The starting design is a nanobody directed at an SDR family oxidoreductase from Pseudomonadota, or possibly one domain of it. All structures and outcomes here are predicted by a model, and none is measured.

Target sequence: MQENKVIIITGGSSGIGRAAALRFANQGDKVLITGRRAGPIEKTMAEHQNIAGLIADTASAEDAERTIAEAIGKWGRLDTLVNNAGAGAIL

Starting nanobody: EVQLVESGGGLVQAGGSLGLSCSASGLVSSIHVMGWYRQAPGKQREFVARILSSGYTNYADTVKGRFTISRDNAKNTVYLQMNSLKPEDTAVYYCSSTTLYGSTYWGQGTLVTVSS

Computed backbone of the complex, before any changes:
């Protein structure tokens, strides 16, 4: 039996983050995506009812805390955080 | 802050139709998502339908093709048209609104009873 997970994807409104959000949502997981602009967030949310969105700046500690609190407030747990919005961070 | 008021609930025969409405007041310019959830006795609250400020809609599989959500932007009001109602649609229907800044608001609920 698979259990539904609660997943945060930072930067999940476009690119690889959006694709990951859709993959998880299609599995039955609950997904909170973040981004800087409402338009791309809403466009991704429209793809699946399990996708929620939050305008958040990943460079802000306050917004990171708010993002975690939002997932817990919506679904009571957080299983995975995918830190995709900082993809520009040096590897 | 947002306040939500539902109306339109009542008793209806199976196979019939019923329209719900939900009016939002207060800080309505920040609302990005409006929707409907329902809770039948002894069951968990479940998603029914939502409409995004962009106009996109999502529906629960159990209501798809029978329920239609719509929005009157001028009145900050969302509507749920429920057709082909079944006894299992009996529930308290809650309006919700959500900002993309992390605030969710709920109405008090309106009872829909579908008799067989």

Residues are numbered sequentially along each chain, not by an antibody scheme. The binder's CDR2 lies along the target helix bearing Glu42, Met45 and Ala46 and reaches the following loop, where binder framework residue Phe47 meets target Gln49. CDR3 sits between that helix and the target strand bearing Ile55, extending to target Arg66.

## Variant 1: position 100

Problem: What does p.Leu100Met do in CDR3?

Solution: The ranking is about the same. Leucine nestles against target Ala38, Ile41, Met45, Gly53 and Ile55. Methionine retains only the Ile55 packing and the main-chain hydrogen bond to that residue, which may be enough with a hydrophobic side chain. The starting design remains the current lead.

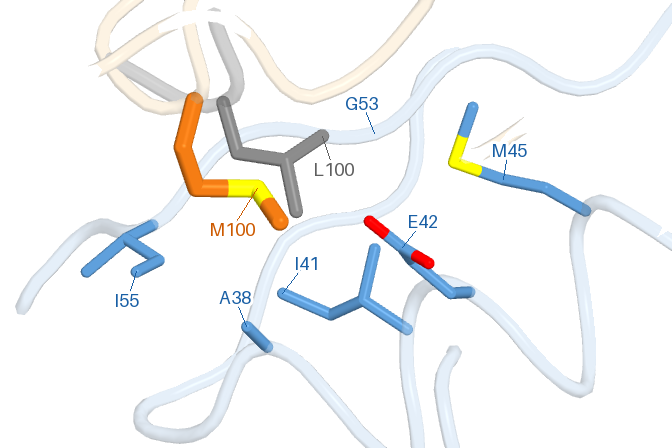
The p.Leu100Met change beside target Ile41, Met45 and Ile55, with the old side chain gray, the new one orange and target residues blue. Throughout, dashed lines are the polar contacts of just the one model drawn; the discussion ignores those that don't recur across predictions.

## Variant 2: position 52

Problem: How does p.Leu52Ser fare in CDR2?

Solution: Predicted affinity falls sharply. Leucine rests on target Glu42, Met45 and Ala46, whereas the serine variant cannot be placed reliably. A small polar side chain probably cannot cover this largely nonpolar patch of helix. Leucine stays.

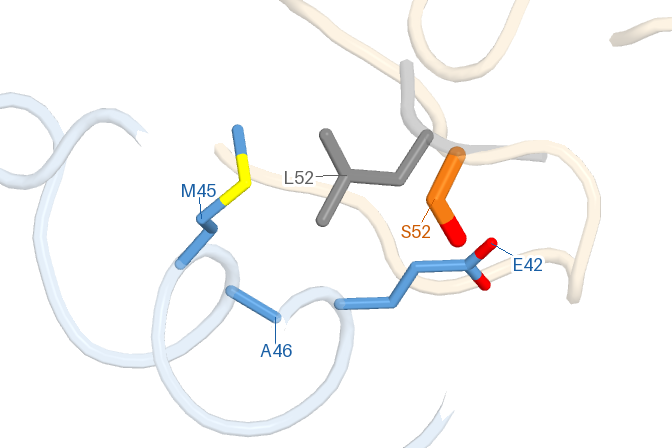
The p.Leu52Ser change with target Glu42, Met45 and Ala46.

## Variant 3: position 59

Problem: What follows from p.Tyr59Thr in CDR2?

Solution: Predicted affinity is essentially unchanged. Both tyrosine and threonine only graze target Gln49, so the ring seems to contribute little. The change is not kept.

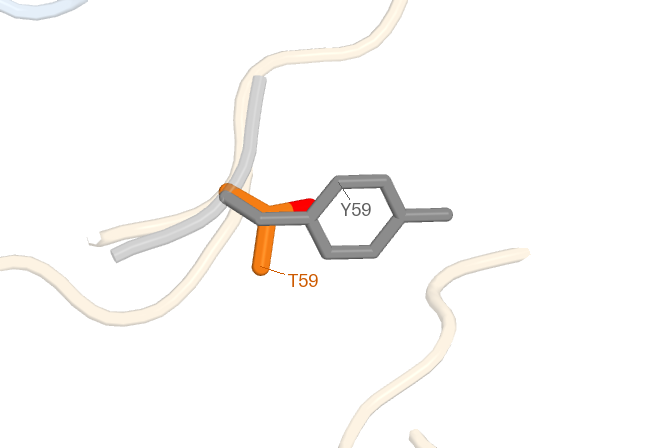
The p.Tyr59Thr change, with no target residue near enough to draw.

## Variant 4: position 53

Problem: What is the effect of p.Ser53Ile in CDR2?

Solution: The variant ranks level with the current lead. Serine hydrogen-bonds to target Glu42, which isoleucine merely brushes. Binder Ser54 also loses its backbone bond to Glu42, and binder Leu100 its packing on target Met45. These contacts appear dispensable here, but the current lead stands.

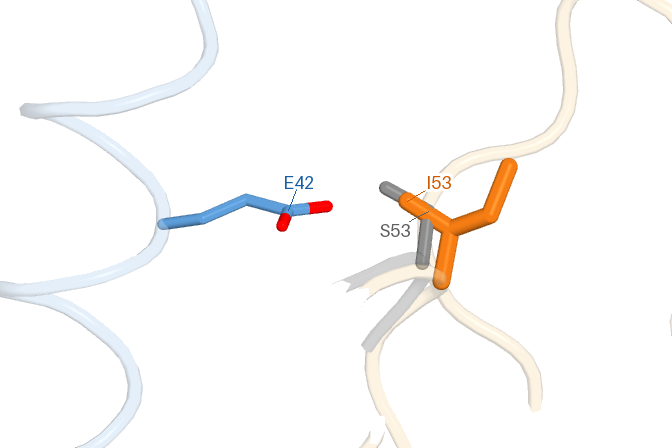
The p.Ser53Ile change with target Glu42.

## Variant 5: position 58

Problem: How does p.Asn58Leu compare in CDR2?

Solution: It ranks worse. Asparagine hydrogen-bonds to the backbone of target Ala46 and lies against target Gln49. Leucine packs on target His48 and Gln49 but has no polar group, so losing the bond is the likely cost. Asparagine is retained.

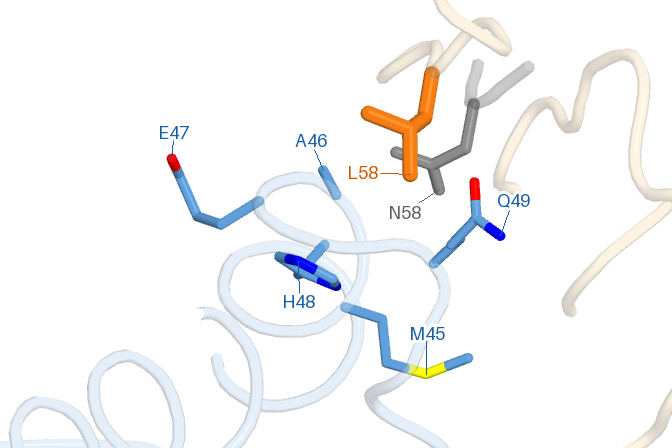
The p.Asn58Leu change with target Ala46, His48 and Gln49.

## Variant 6: position 102

Problem: What happens with p.Gly102Leu in CDR3?

Solution: The change is computed to be unfavorable and is dropped. Glycine skims target Leu54 and Glu70, and leucine just as lightly skims target Leu54 and Arg66. These faint contacts do not explain the decline.

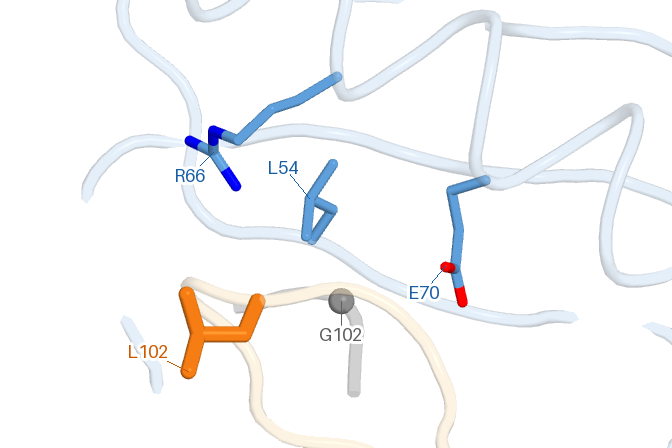
The p.Gly102Leu change with target Leu54, Arg66 and Glu70.

## Variant 7: position 58

Problem: What does p.Asn58Thr do in CDR2?

Solution: Predicted affinity falls. Threonine packs on target Ala46 and Gln49 without the bond to the Ala46 backbone, perhaps because its hydroxyl has less reach than asparagine's amide. Binder Ala60 gains a backbone bond to Gln49, while binder Leu100 loses its packing on target Met45. Asparagine stays.

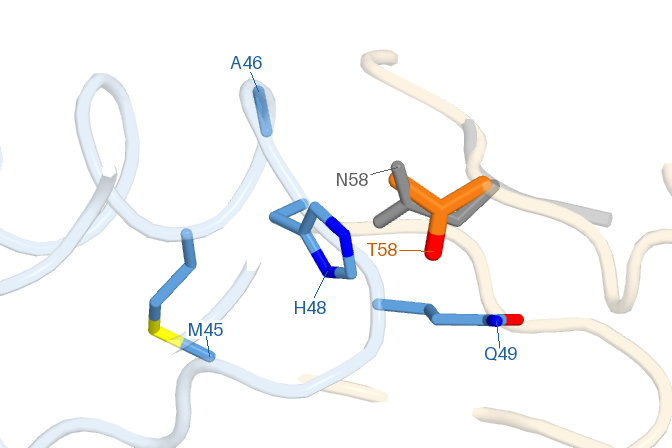
The p.Asn58Thr change with target Ala46, His48 and Gln49.

## Variant 8: position 58

Problem: And how does p.Asn58Tyr fare?

Solution: This variant ranks far worse and is discarded. The model finds no dependable arrangement for the complex. A large ring plausibly cannot fit where the compact amide meets target Ala46 and Gln49, or reproduce its hydrogen bond.

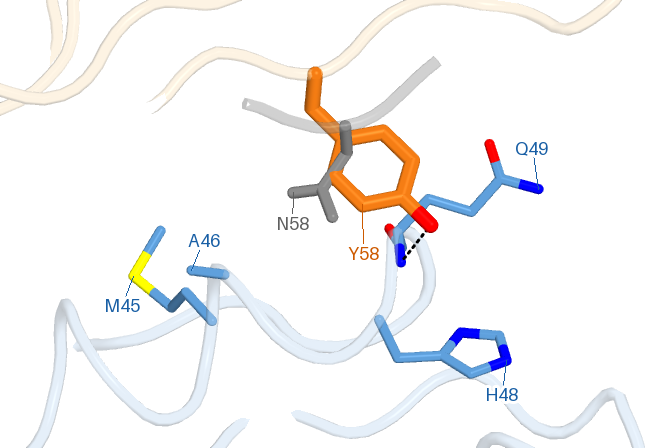
The p.Asn58Tyr change with target Ala46, His48 and Gln49.

## Variant 9: position 102

Problem: What is the effect of p.Gly102Tyr in CDR3?

Solution: It ranks worse than the current lead. Tyrosine packs on target Arg66, which glycine did not, but binder Tyr101 loses its backbone bond to Arg66 and binder Leu100 its packing on target Met45. In this setting the losses seem to outweigh the gain, and glycine remains.

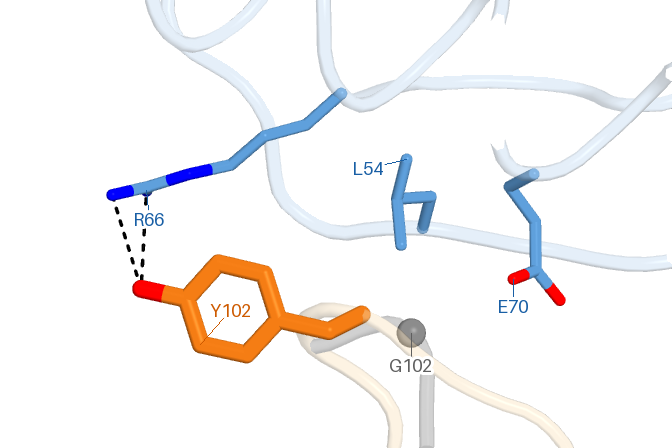
The p.Gly102Tyr change with target Leu54, Arg66 and Glu70.

## Variant 10: positions 50, 54 and 59

Problem: What do p.Arg50Phe, p.Ser54Arg and p.Tyr59Arg do together in CDR2?

Solution: Predicted affinity drops steeply, and the binder's placement becomes uncertain. Arg50 had hydrogen-bonded to the backbone of target Met45, His48 and Ile51, which a phenyl ring cannot do. That is a likely cause, but binder Ser54, which bonded to target Glu42, and the peripheral Tyr59 change too. None of the changes is kept.

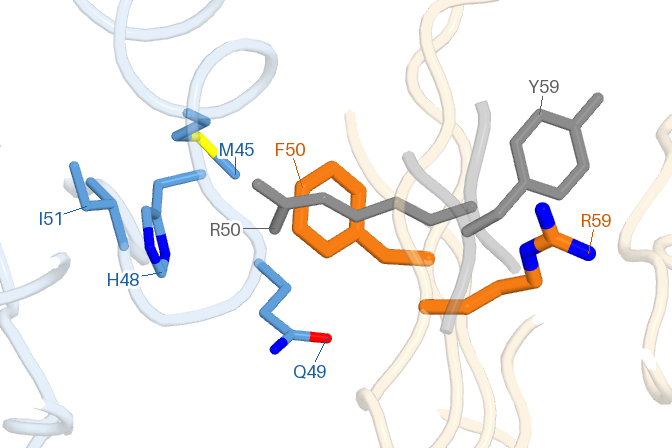
The p.Arg50Phe and p.Tyr59Arg changes with target Met45, His48, Gln49 and Ile51.

## Variant 11: positions 34, 54 and 103

Problem: What do p.Met34Arg in CDR1, p.Ser54Gly in CDR2 and p.Ser103Arg in CDR3 do together?

Solution: The combination ranks better and becomes the current lead, with all three changes carried forward. Binder positions 34 and 103 make no lasting target contact before or after. Glycine keeps the backbone bond to target Glu42 and gives up serine's side-chain bond. These contacts do not account for the gain, and no single change can be credited.

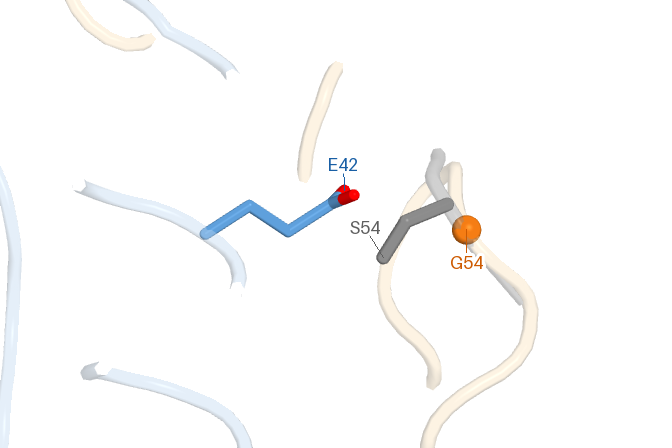
The p.Ser54Gly change with target Glu42.

## Variant 12: positions 53, 98 and 101

Problem: How does p.Ser53Gly in CDR2 fare with p.Thr98Asp and p.Tyr101Phe in CDR3?

Solution: The net effect is computed to be neutral, so the current lead stands. Glycine keeps only the backbone bond to target Glu42. Aspartate forms a salt bridge with target Lys74, which threonine hardly reached, but nearby target Glu70 carries a like charge that may offset it. Phenylalanine preserves tyrosine's contacts with target Ile55 and Arg66. Binder Ala60 gains a backbone bond to target Gln49, and binder Leu100 loses its packing on target Ile41.

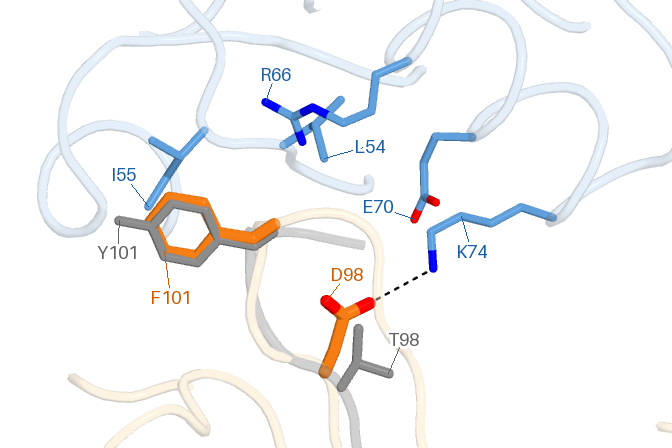
The p.Tyr101Phe and p.Thr98Asp changes with target Ile55, Arg66, Glu70 and Lys74.

## Variant 13: positions 53, 54 and 101

Problem: What follows from p.Ser53Asn and p.Gly54Ile in CDR2 with p.Tyr101Arg in CDR3?

Solution: The ranking hardly moves, and the changes are not kept. Binder positions 53 and 54 retain their backbone bonds to target Glu42, though serine's side-chain bond goes. Isoleucine adds packing on target Glu42 and Lys43. Arginine loses the packing on target Ile55 but keeps the backbone bond to target Arg66. Reliance on main-chain bonds may explain this tolerance.

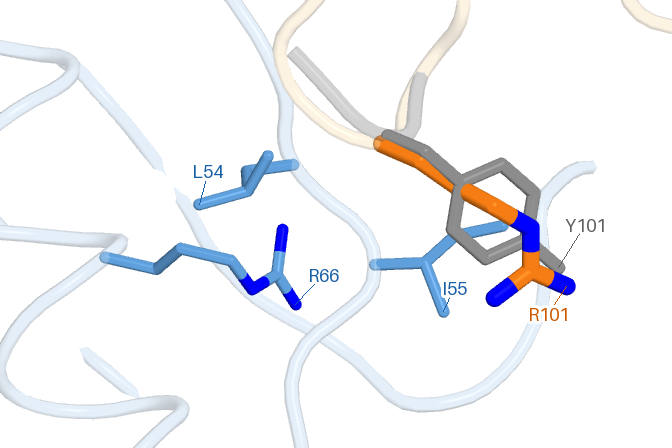
The p.Tyr101Arg change with target Leu54, Ile55 and Arg66.

## Variant 14: position 33

Problem: What does p.Val33Leu do in CDR1?

Solution: Predicted affinity falls. Both side chains only brush target Met45, but binder Arg50 stops packing on Met45 and binder Leu100 on target Ile41. The longer side chain may displace its neighbors. Valine stays.

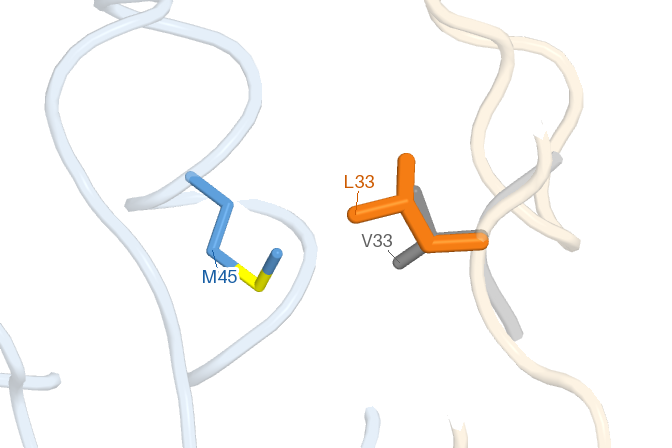
The p.Val33Leu change with target Met45.

## Variant 15: positions 52, 53 and 58

Problem: How do p.Leu52His, p.Ser53Glu and p.Asn58His fare together in CDR2?

Solution: They are computed to be strongly unfavorable and are dropped. No trustworthy complex emerges. The variant replaces the leucine covering target Met45 and the asparagine bonded to target Ala46, both sensitive when changed alone. It also puts an acid where serine bonded to the acidic target Glu42. Any of these could contribute.

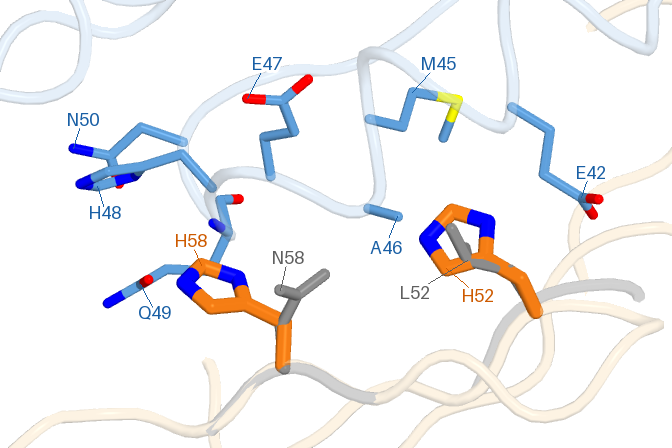
The p.Leu52His and p.Asn58His changes, laid onto the current lead's pose, with target Glu42, Met45, Ala46 and Gln49.

## Variant 16: positions 52, 53 and 101

Problem: What happens with p.Leu52Tyr and p.Ser53Pro in CDR2 plus p.Tyr101Leu in CDR3?

Solution: The variant ranks much worse, with no reliable binding position, and is set aside. Tyrosine may crowd the target helix at Met45, and proline lacks both the hydroxyl and the backbone NH that serine can offer target Glu42. The binder ring against target Ile55 goes too, so the causes cannot be separated.

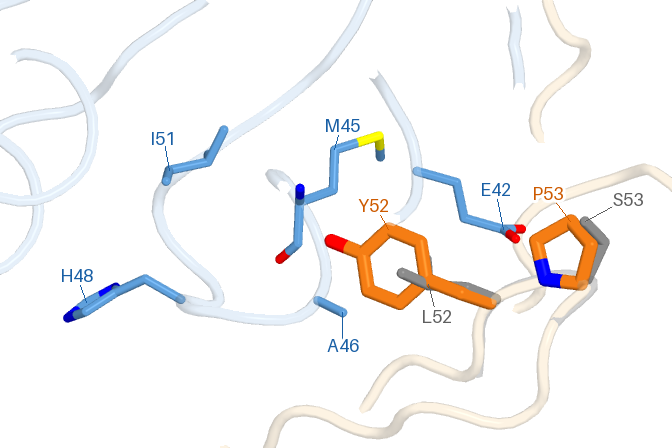
The p.Leu52Tyr and p.Ser53Pro changes, laid onto the current lead's pose, with target Glu42, Met45 and Ala46.

## Variant 17: positions 50, 100 and 101

Problem: What does p.Arg50Asn in CDR2 do alongside p.Leu100His and p.Tyr101Ile in CDR3?

Solution: Predicted affinity falls a long way, and the docking is left unresolved. Asparagine is probably too short for arginine's bonds to the target backbone, while polar histidine may suit the patch at target Ile41 and Ile55 poorly. With the tyrosine against Ile55 also replaced, the blame cannot be assigned. The current lead stays.

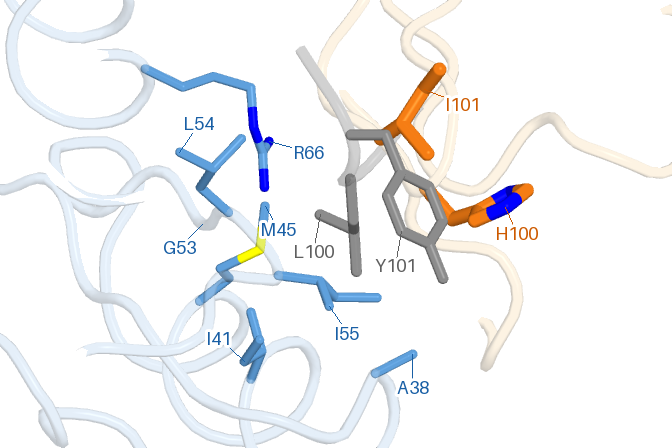
The p.Leu100His and p.Tyr101Ile changes, laid onto the current lead's pose, with target Ile41, Met45, Ile55 and Arg66.

## Variant 18: position 102

Problem: How does p.Gly102Tyr fare in CDR3 of the current lead, which carries Arg34, Gly54 and Arg103?

Solution: It ranks far better and becomes the current lead. Where glycine only skimmed target Leu54 and Glu70, tyrosine packs on target Arg66 and bonds to it through the backbone. Aromatic rings pair well with arginine's flat, charged tip.

Binder Val33 now packs on target Met45. In the binder framework, Tyr37 hydrogen-bonds to target Lys74 and Arg45 to the backbone of target Gly73, while binder Gly54 loses its bond to target Glu42. The same change ranked worse in variant 9, where it cost binder Tyr101 its bond to Arg66. That bond survives here, so the intervening changes seem to let CDR3 settle differently, though which of them matters is unknown.

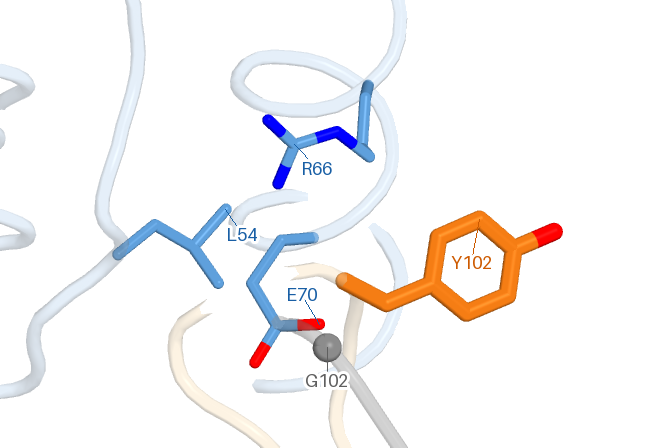
The p.Gly102Tyr change with target Leu54, Arg66 and Glu70.

## Variant 19: positions 59, 102 and 103

Problem: What does p.Tyr59Trp in CDR2 do with p.Tyr102Asp and p.Arg103Tyr in CDR3?

Solution: The set is computed to be highly unfavorable and is not kept. Aspartate loses tyrosine's packing and backbone bond with target Arg66, only grazing that residue and target Leu54 and Glu70. The new Tyr103 packs on Arg66 instead, and Trp59 scarcely reaches target Gln49. At target Glu42, binder Gly54 regains its backbone bond, but binder Ser53 loses its own and Leu100 loses its packing. Removing Tyr102 is a plausible cause, though not isolated.

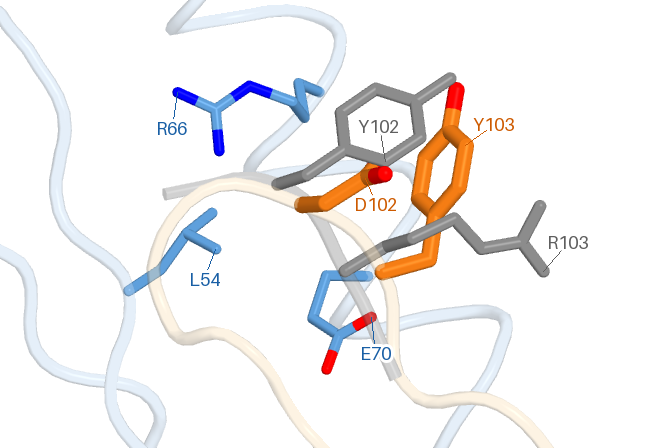
The p.Tyr102Asp and p.Arg103Tyr changes with target Leu54, Arg66 and Glu70.

## The resulting design

Variant 18 is the best overall, carrying p.Met34Arg, p.Ser54Gly, p.Gly102Tyr and p.Ser103Arg. It ranks far better than the start, and its interface is predicted with confidence. That interface also includes binder Thr104 hydrogen-bonding to target Glu70 and binder Trp106 packing on target Lys74.

Final sequence: EVQLVESGGGLVQAGGSLGLSCSASGLVSSIHVRGWYRQAPGKQREFVARILSGGYTNYADTVKGRFTISRDNAKNTVYLQMNSLKPEDTAVYYCSSTTLYYRTYWGQGTLVTVSS

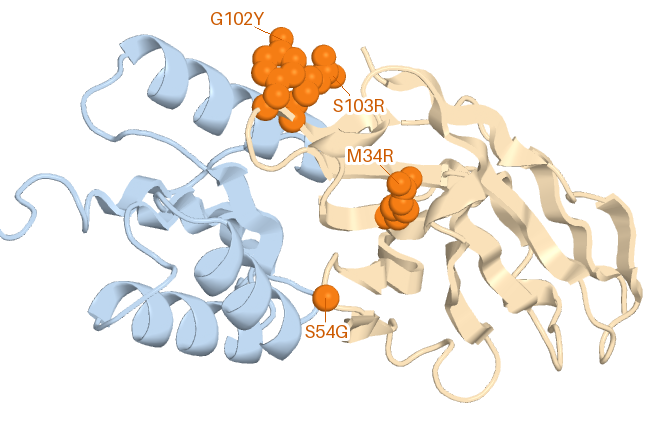
The whole final complex, with the target pale blue, the binder pale orange and side chains that differ from the start as orange spheres.

## What this target wants

The predictions favor a medium-sized hydrophobic side chain, leucine, at binder position 52 over target Met45 and Ala46. They favor asparagine at binder position 58, bonding to the Ala46 backbone. Binder Arg50 appears to supply a long hydrogen-bond donor for the neighboring target backbone, although it was only replaced in combinations.

In CDR3 they favor leucine or methionine at position 100 against target Ile55. Tyrosine at binder position 102 against target Arg66 is favored with Arg34, Gly54 and Arg103 present, but not in the starting design. Binder positions 53, 54, 59 and 101 accept some variety.

The predictions disfavor shrinking binder Leu52 to serine, lengthening binder Val33 to leucine, replacing binder Asn58, and combinations that remove binder Arg50 or Tyr102.